Engineer: How does a nanobody grip a surface where greasy leucines and phenylalanines lie among lysines, glutamate and asparagine? Our target is a restriction system Mrr-like N-terminal domain-containing protein from the Parcubacteria group.

Target: MFKSSFPGKWGVEDLIVFSLYLSGKDKKQGLDFEDLTNECFKNFPQVFCLKKYPVWPDTRKLDRPLRDLRRKGLIKNDIKWRFFLTAKGEKIAREASKLLSQKKLFNF

Starting nanobody: QVQLQESGGGLVQAGGSLRLSCAASGNTFLIGLMGWYRQAPGKEREFVAAITVDGNTLYADSVKGRFTISRDNAKNTVYLQMNSLKPEDTAVYYCASISIGYWGQGTQVTVSS

In silico complex, binder last:
Amino acid sequence: MFKSSFPGKWGVEDLIVFSLYLSGKDKKQGLDFEDLTNECFKNFPQVFCLKKYPVWPDTRKLDRPLRDLRRKGLIKNDIKWRFFLTAKGEKIAREASKLLSQKKLFNF
Amino acid sequence: QVQLQESGGGLVQAGGSLRLSCAASGNTFLIGLMGWYRQAPGKEREFVAAITVDGNTLYADSVKGRFTISRDNAKNTVYLQMNSLKPEDTAVYYCASISIGYWGQGTQVTVSS
């Protein structure tokens, strides 16, 4: 998870975890699927847009990554399918924020 | 393709203030998470601040309380308000789209003692 110090090399799972972290330093809110998709799309549009119509989000980009993130114990959901970082997920997201703060120039 | 153009750098006395601007053009729907980095001569580039589209911010510890990042999404422009400037803040300041890894050309900020 977060194998590189620059977000341009992060995987879809990494971007979801980081977006959830940035959106809600208030963990009590949780984001349902549509709000989480919108947050990911706003933060990283080139990853989460529809290729043909890039001003619109591609909700399918989250399906498998969300399942995998839950399996890894990095996110959880409540009965209404609102998503939250776990303690493990939040720790990883905080470490990613420090990488952004301390680290190397992005490659173009 | 996105282009980033910084402005507002210059010379200022210690304790003074400057406001940097970064205008984005091109495919601006792609800019996403924006930020400022800086690089002093002979040093590694370091993170200064970042801001999401919705206005959530992150700051380096060295600038918290003195610097404020903001954005105007309608103008595709990001700002860095720098107050209580110190000689240690002397650097070239770069605007970046963190989401897509694009940088501006940089603007020089020099803080004299």
């Amino acid at each position: 998870m977060f194998k590189s110090s620059f977000p341009g090399k992060w995987g879809v799972e990494d971007l979801i975890v980081f977006s959830l972290y940035l959106s809600g330093k208030d963990k009590k809110q949780g984001l349902d699927f549509e709000d989480l998709t919108n947050e990911c799309f706003k933060n990283f549009p080139q990853v989460f847009c529809l290729k043909k119509y890039p001003v619109w989000p591609d909700t399918r980009k989250l399906d498998r990554p969300l399942r995998d993130l839950r399996r890894k114990g990095l996110i959880k959901n409540d009965i209404k399918w609102r998503f939250f970082l776990t303690a493990k997920g939040e720790k990883i997201a905080r470490e990613a924020s420090k990488l952004l703060s301390q680290k190397k120039l992005f490659n173009f | 393709q996105v282009q980033l153009q910084e402005s507002g750098g210059g010379l200022v006395q210690a304790g003074g203030s400057l406001r940097l601007s970064c205008a984005a053009s091109g495919n601006t729907f792609l800019i996403g998470l924006m930020g400022w980095y800086r690089q002093a001569p002979g040093k590694e580039r370091e993170f200064v601040a970042a801001i999401t589209v919705d206005g959530n911010t992150l700051y380096a510890d060295s600038v918290k309380g003195r610097f404020t990042i903001s954005r105007d999404n309608a103008k595709n422009t990001v700002y860095l308000q720098m107050n209580s400037l110190k000689p240690e803040d002397t650097a070239v300041y770069y605007c970046a789209s963190i989401s897509i890894g694009y940088w501006g050309q940089g603007t020089q900020v020099t803080v004299s003692s």

Analyst: Every structure and outcome here is computed, with nothing measured. Numbering runs sequentially along each chain, without an antibody scheme. Each mutant is compared with the parent, the best design so far.

Engineer: Evaluate tyrosine 102 to phenylalanine, a swap at a CDR3 position with no steady target contact.

Analyst: An equivalent binder is predicted, so the parent stays. The ring only grazes target Phe106, suggesting this position contributes little.

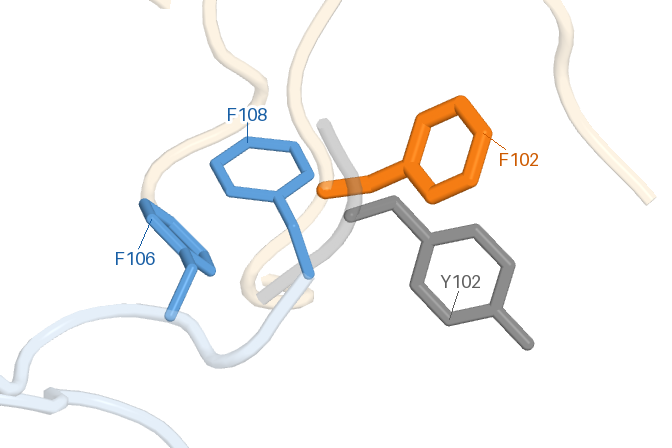
Tyrosine 102 to phenylalanine beside target Phe106 and Phe108, with the old side chain gray, the new orange and target residues blue. In every panel, a dashed line is a polar contact in that particular model; the discussion ignores those that don't recur across predictions.

Engineer: In CDR2, Asn56 hydrogen-bonds to the backbone of target Leu22. Would asparagine 56 to phenylalanine make the complex more or less stable?

Analyst: About equally stable, as modelled. The ring rests on target Leu22 and Gly24, but binder Thr57 loses its backbone hydrogen bond to target Lys25, perhaps cancelling the gain.

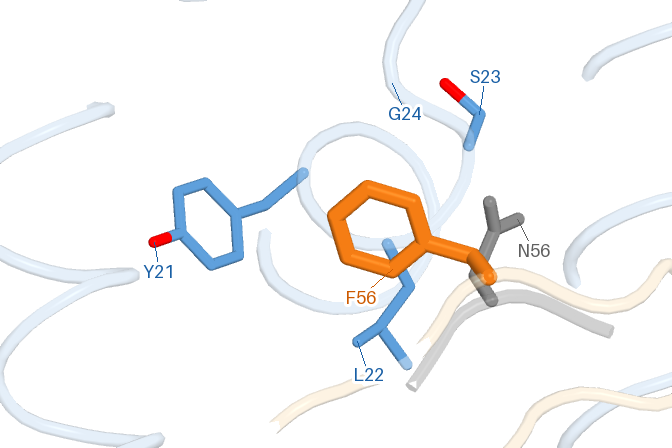
Asparagine 56 to phenylalanine, with target Tyr21 through Gly24.

Engineer: Categorise isoleucine 100 to leucine, where CDR3 leans on target Gln46.

Analyst: Affinity-neutral in the prediction. Leucine meets the same glutamine, which apparently accepts either isomer.

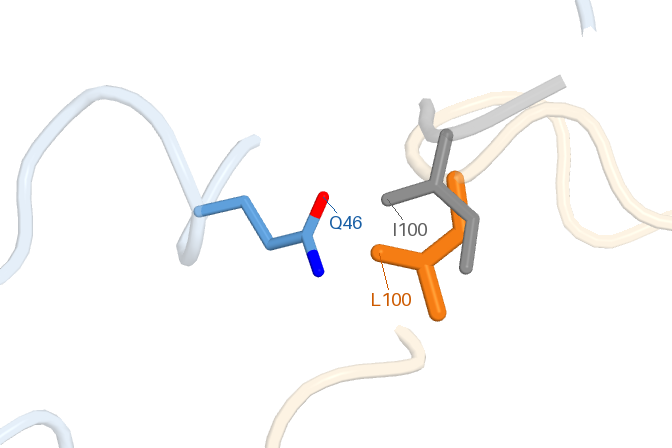
Isoleucine 100 to leucine, with target Gln46.

Engineer: Ile98 in CDR3 touches target Pro7, Leu100 and Phe106. Does isoleucine 98 to tyrosine help or hurt?

Analyst: Neither, by prediction. Tyrosine trades target Pro7 for Phe44 and Leu105. Other contacts come and go, with binder Ser99 losing its hydrogen bond to target Asn43, so the larger ring seems merely to redistribute the grip.

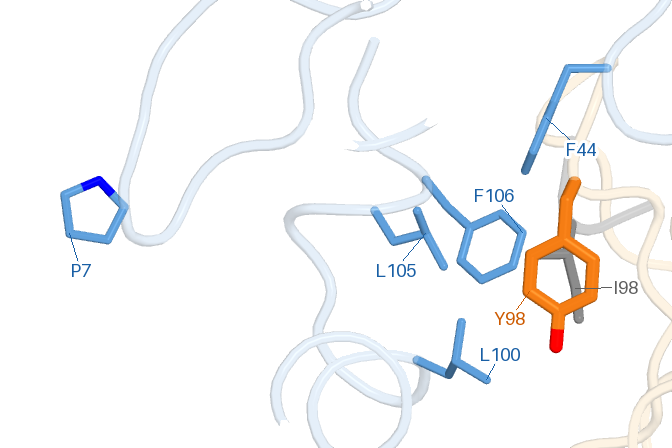
Isoleucine 98 to tyrosine, with target Pro7, Phe44, Leu100, Leu105 and Phe106.

Engineer: Gly32 in CDR1 brushes target Lys42, Asn43 and Pro45. Is glycine 32 to aspartate better, worse or the same?

Analyst: Predicted binding is far worse. No reliable bound arrangement emerges, so contacts cannot explain it. There may be no room for a charged side chain.

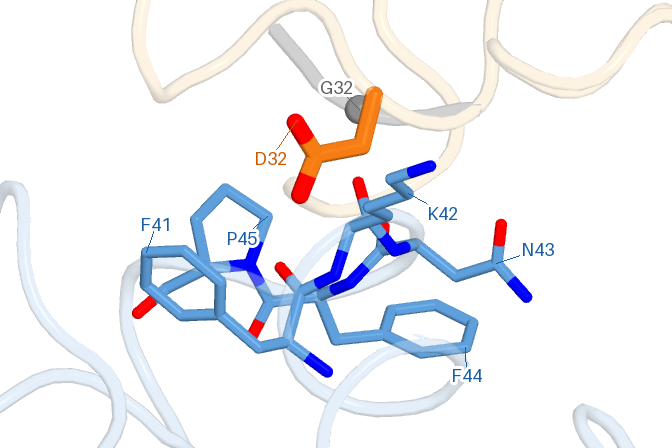
Glycine 32 to aspartate, laid onto the parent's pose, with target Phe41, Lys42, Asn43, Phe44 and Pro45.

Engineer: Evaluate leucine 33 to glycine. This CDR1 leucine lies against target Leu22 and shares a backbone hydrogen bond with target Asn43.

Analyst: A far worse binder is expected, and its placement is uncertain. Glycine removes the hydrophobic side chain and may loosen the backbone.

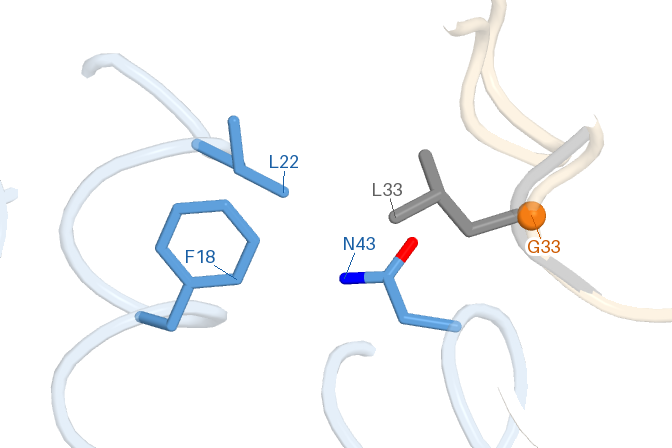
Leucine 33 to glycine, with target Phe18, Leu22 and Asn43.

Engineer: Would threonine 57 to asparagine, where the CDR2 backbone bonds to target Lys25, change the complex's stability?

Analyst: Computed stability is about equal. That bond survives, plausibly because it needs no particular side chain, though binder Leu30 slips off target Pro45. The starting design remains the parent.

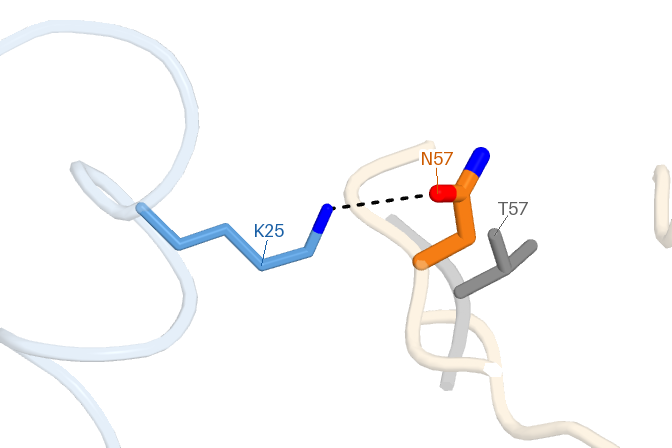
Threonine 57 to asparagine, with target Lys25.

Engineer: Categorise valine 53 to proline, where CDR2 sits against target Lys42.

Analyst: Affinity-enhancing by prediction, and this mutant becomes the parent. Proline keeps that contact and adds target Asn43. Its ring may also hold the loop in a suitable shape.

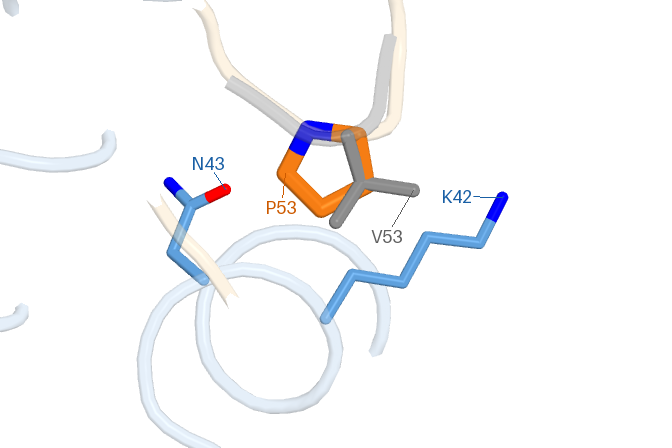
Valine 53 to proline, with target Lys42 and Asn43.

Engineer: Leu30 in CDR1 now skims target Pro45 and Gln46. Does leucine 30 to isoleucine help or hurt?

Analyst: Neither, as modelled. Isoleucine settles against target Gln46, apparently too modest a contact to matter.

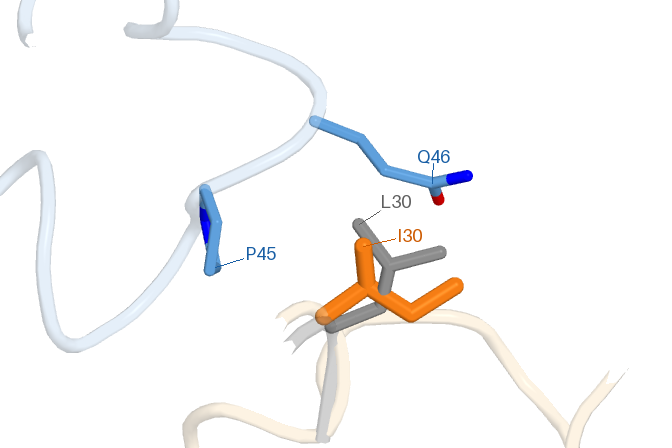
Leucine 30 to isoleucine, with target Pro45 and Gln46.

Engineer: How does glycine 32 to glutamate compare with the parent, whose glycine lightly touches target Lys42, Asn43 and Pro45?

Analyst: Far worse in predicted binding. Glutamate reaches target Pro45 and binder Leu33 gains target Phe44, but binder Asn56 and Thr57 lose their holds on target Leu22 and Lys25. Both acids fare badly here, whether through bulk, charge or loss of glycine's flexibility.

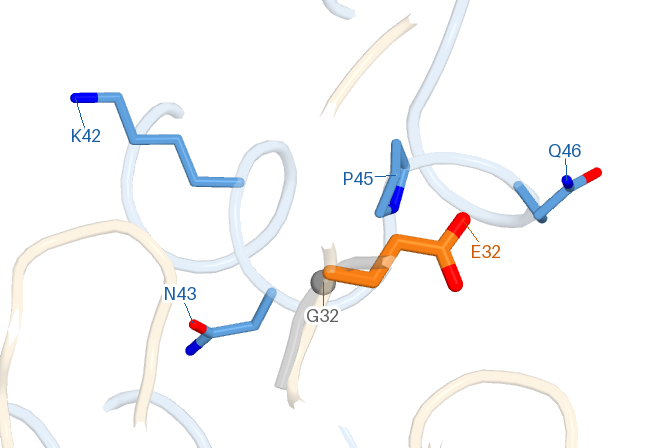
Glycine 32 to glutamate, with target Lys42, Asn43, Pro45 and Gln46.

Engineer: Evaluate aspartate 54 to threonine. This CDR2 aspartate forms a salt bridge with target Lys42 but lies near target Glu39.

Analyst: A better predicted binder, so the swap is carried forward with Pro53. Threonine touches and hydrogen-bonds to target Glu39, and binder Asn56 gains target Ser23. Relieving repulsion between the acids probably outweighs losing both the salt bridge and binder Leu33's backbone bond to target Asn43.

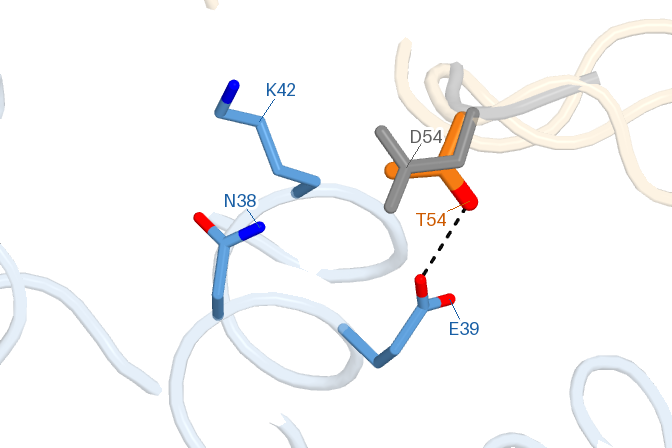
Aspartate 54 to threonine, with target Asn38, Glu39 and Lys42.

Engineer: With leucine 30 to glycine, removing a side chain that grazes target Pro45 and Gln46, is the complex more or less stable?

Analyst: About equally stable in the prediction, so leucine stays. Glycine grazes the same pair while contacts elsewhere shuffle, suggesting this side chain is dispensable.

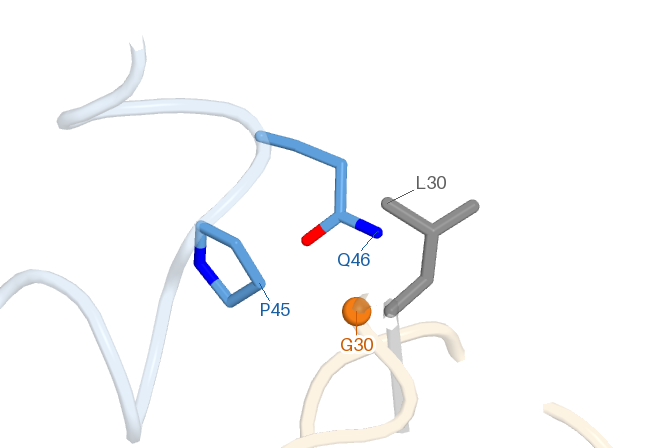
Leucine 30 to glycine, with target Pro45 and Gln46.

Engineer: Categorise serine 97 to glutamate, where CDR3 just reaches target Phe106.

Analyst: Affinity-reducing, as computed. Glutamate finds no steady partner. Binder Leu33 regains its backbone bond, but binder Phe29 loses target Phe41 and Pro45, and binder Tyr37 loses target Phe106. An unpaired charge may unsettle this hydrophobic region.

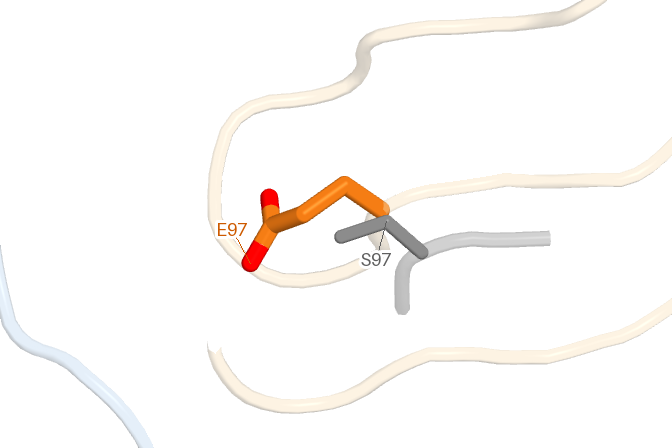
Serine 97 to glutamate, with no target residue close enough to draw.

Engineer: Ser99 in CDR3 hydrogen-bonds to the backbone of target Asn43 and touches target Phe44. Does serine 99 to threonine help or hurt?

Analyst: The swap helps predicted binding and joins the parent. Threonine keeps both contacts and adds a backbone-to-backbone hydrogen bond with target Phe108, although binder Tyr37 and Trp103 leave target Phe106. Its branching may steady the backbone while preserving the hydroxyl.

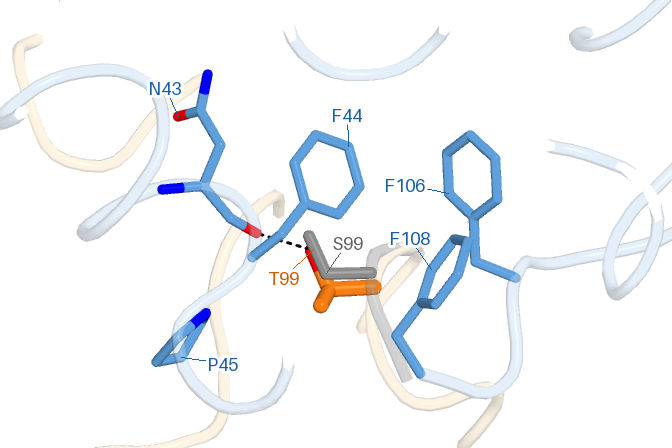
Serine 99 to threonine, with target Asn43, Phe44, Pro45, Phe106 and Phe108.

Engineer: Given those contacts with target Asn43, Phe44 and Phe108, is threonine 99 to aspartate better, worse or the same?

Analyst: Far worse, by prediction. Of those three, only Phe44 remains, and binder Ile98 loses a backbone bond to target Phe106. A carboxylate cannot donate a hydrogen bond as either hydroxyl could, which likely contributes.

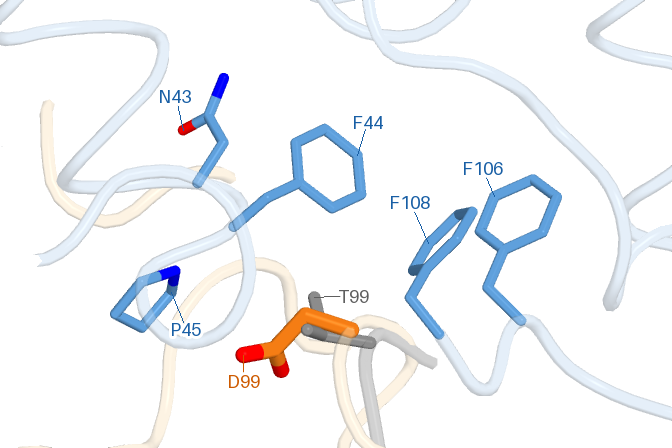
Threonine 99 to aspartate, with target Asn43, Phe44, Pro45, Phe106 and Phe108.

Engineer: Evaluate asparagine 56 to tyrosine. The asparagine now rests on target Leu22 and Ser23.

Analyst: An equivalent binder is expected, so asparagine stays. Tyrosine adds target Glu39, but binder Thr57 loses its bond to target Lys25, seemingly the same trade that phenylalanine makes.

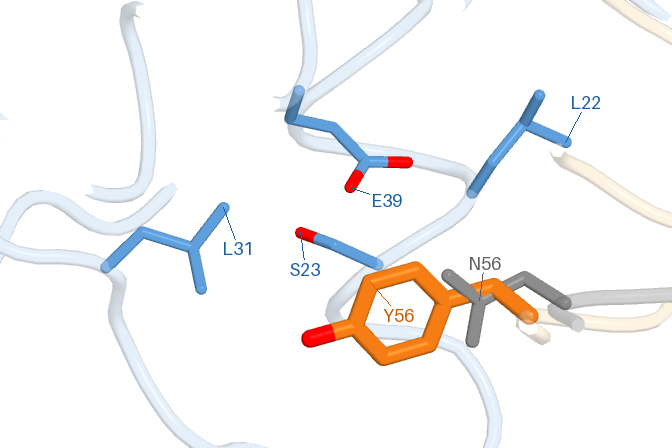
Asparagine 56 to tyrosine, with target Leu22, Ser23, Leu31 and Glu39.

Engineer: Which design comes out best?

Analyst: The one combining valine 53 to proline, aspartate 54 to threonine and serine 99 to threonine. It is predicted to bind far better than the start, with a confidently modelled interface.

Its sequence: QVQLQESGGGLVQAGGSLRLSCAASGNTFLIGLMGWYRQAPGKEREFVAAITPTGNTLYADSVKGRFTISRDNAKNTVYLQMNSLKPEDTAVYYCASITIGYWGQGTQVTVSS

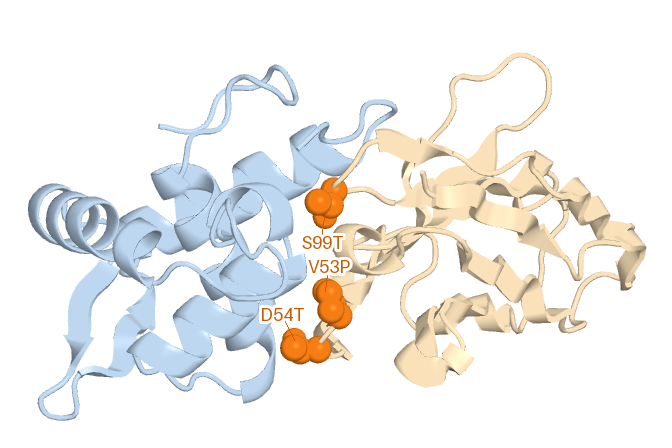
The whole final complex, target pale blue and binder pale orange, with the changed side chains as orange spheres.

Engineer: What does this target want from a binder?

Analyst: The predictions favor compact, neutral residues facing target Glu39 through Phe44: proline at binder position 53 and threonines, with their hydrogen-bonding hydroxyls, at 54 and 99. Around them, binder Phe29 covers target Phe41, Pro45, Pro54 and Val55, while binder Tyr37 and Trp103 meet target Leu105. The backbones of binder Ile98, Thr99 and Gly101 pair with the target's tail at Phe106 and Phe108.

They also favor keeping the binder's Gly32 and Leu33, and avoiding acids at its positions 32, 54, 97 and 99. Aromatic rings at 56 or 98 make new contacts but sacrifice hydrogen bonds elsewhere, for no predicted gain.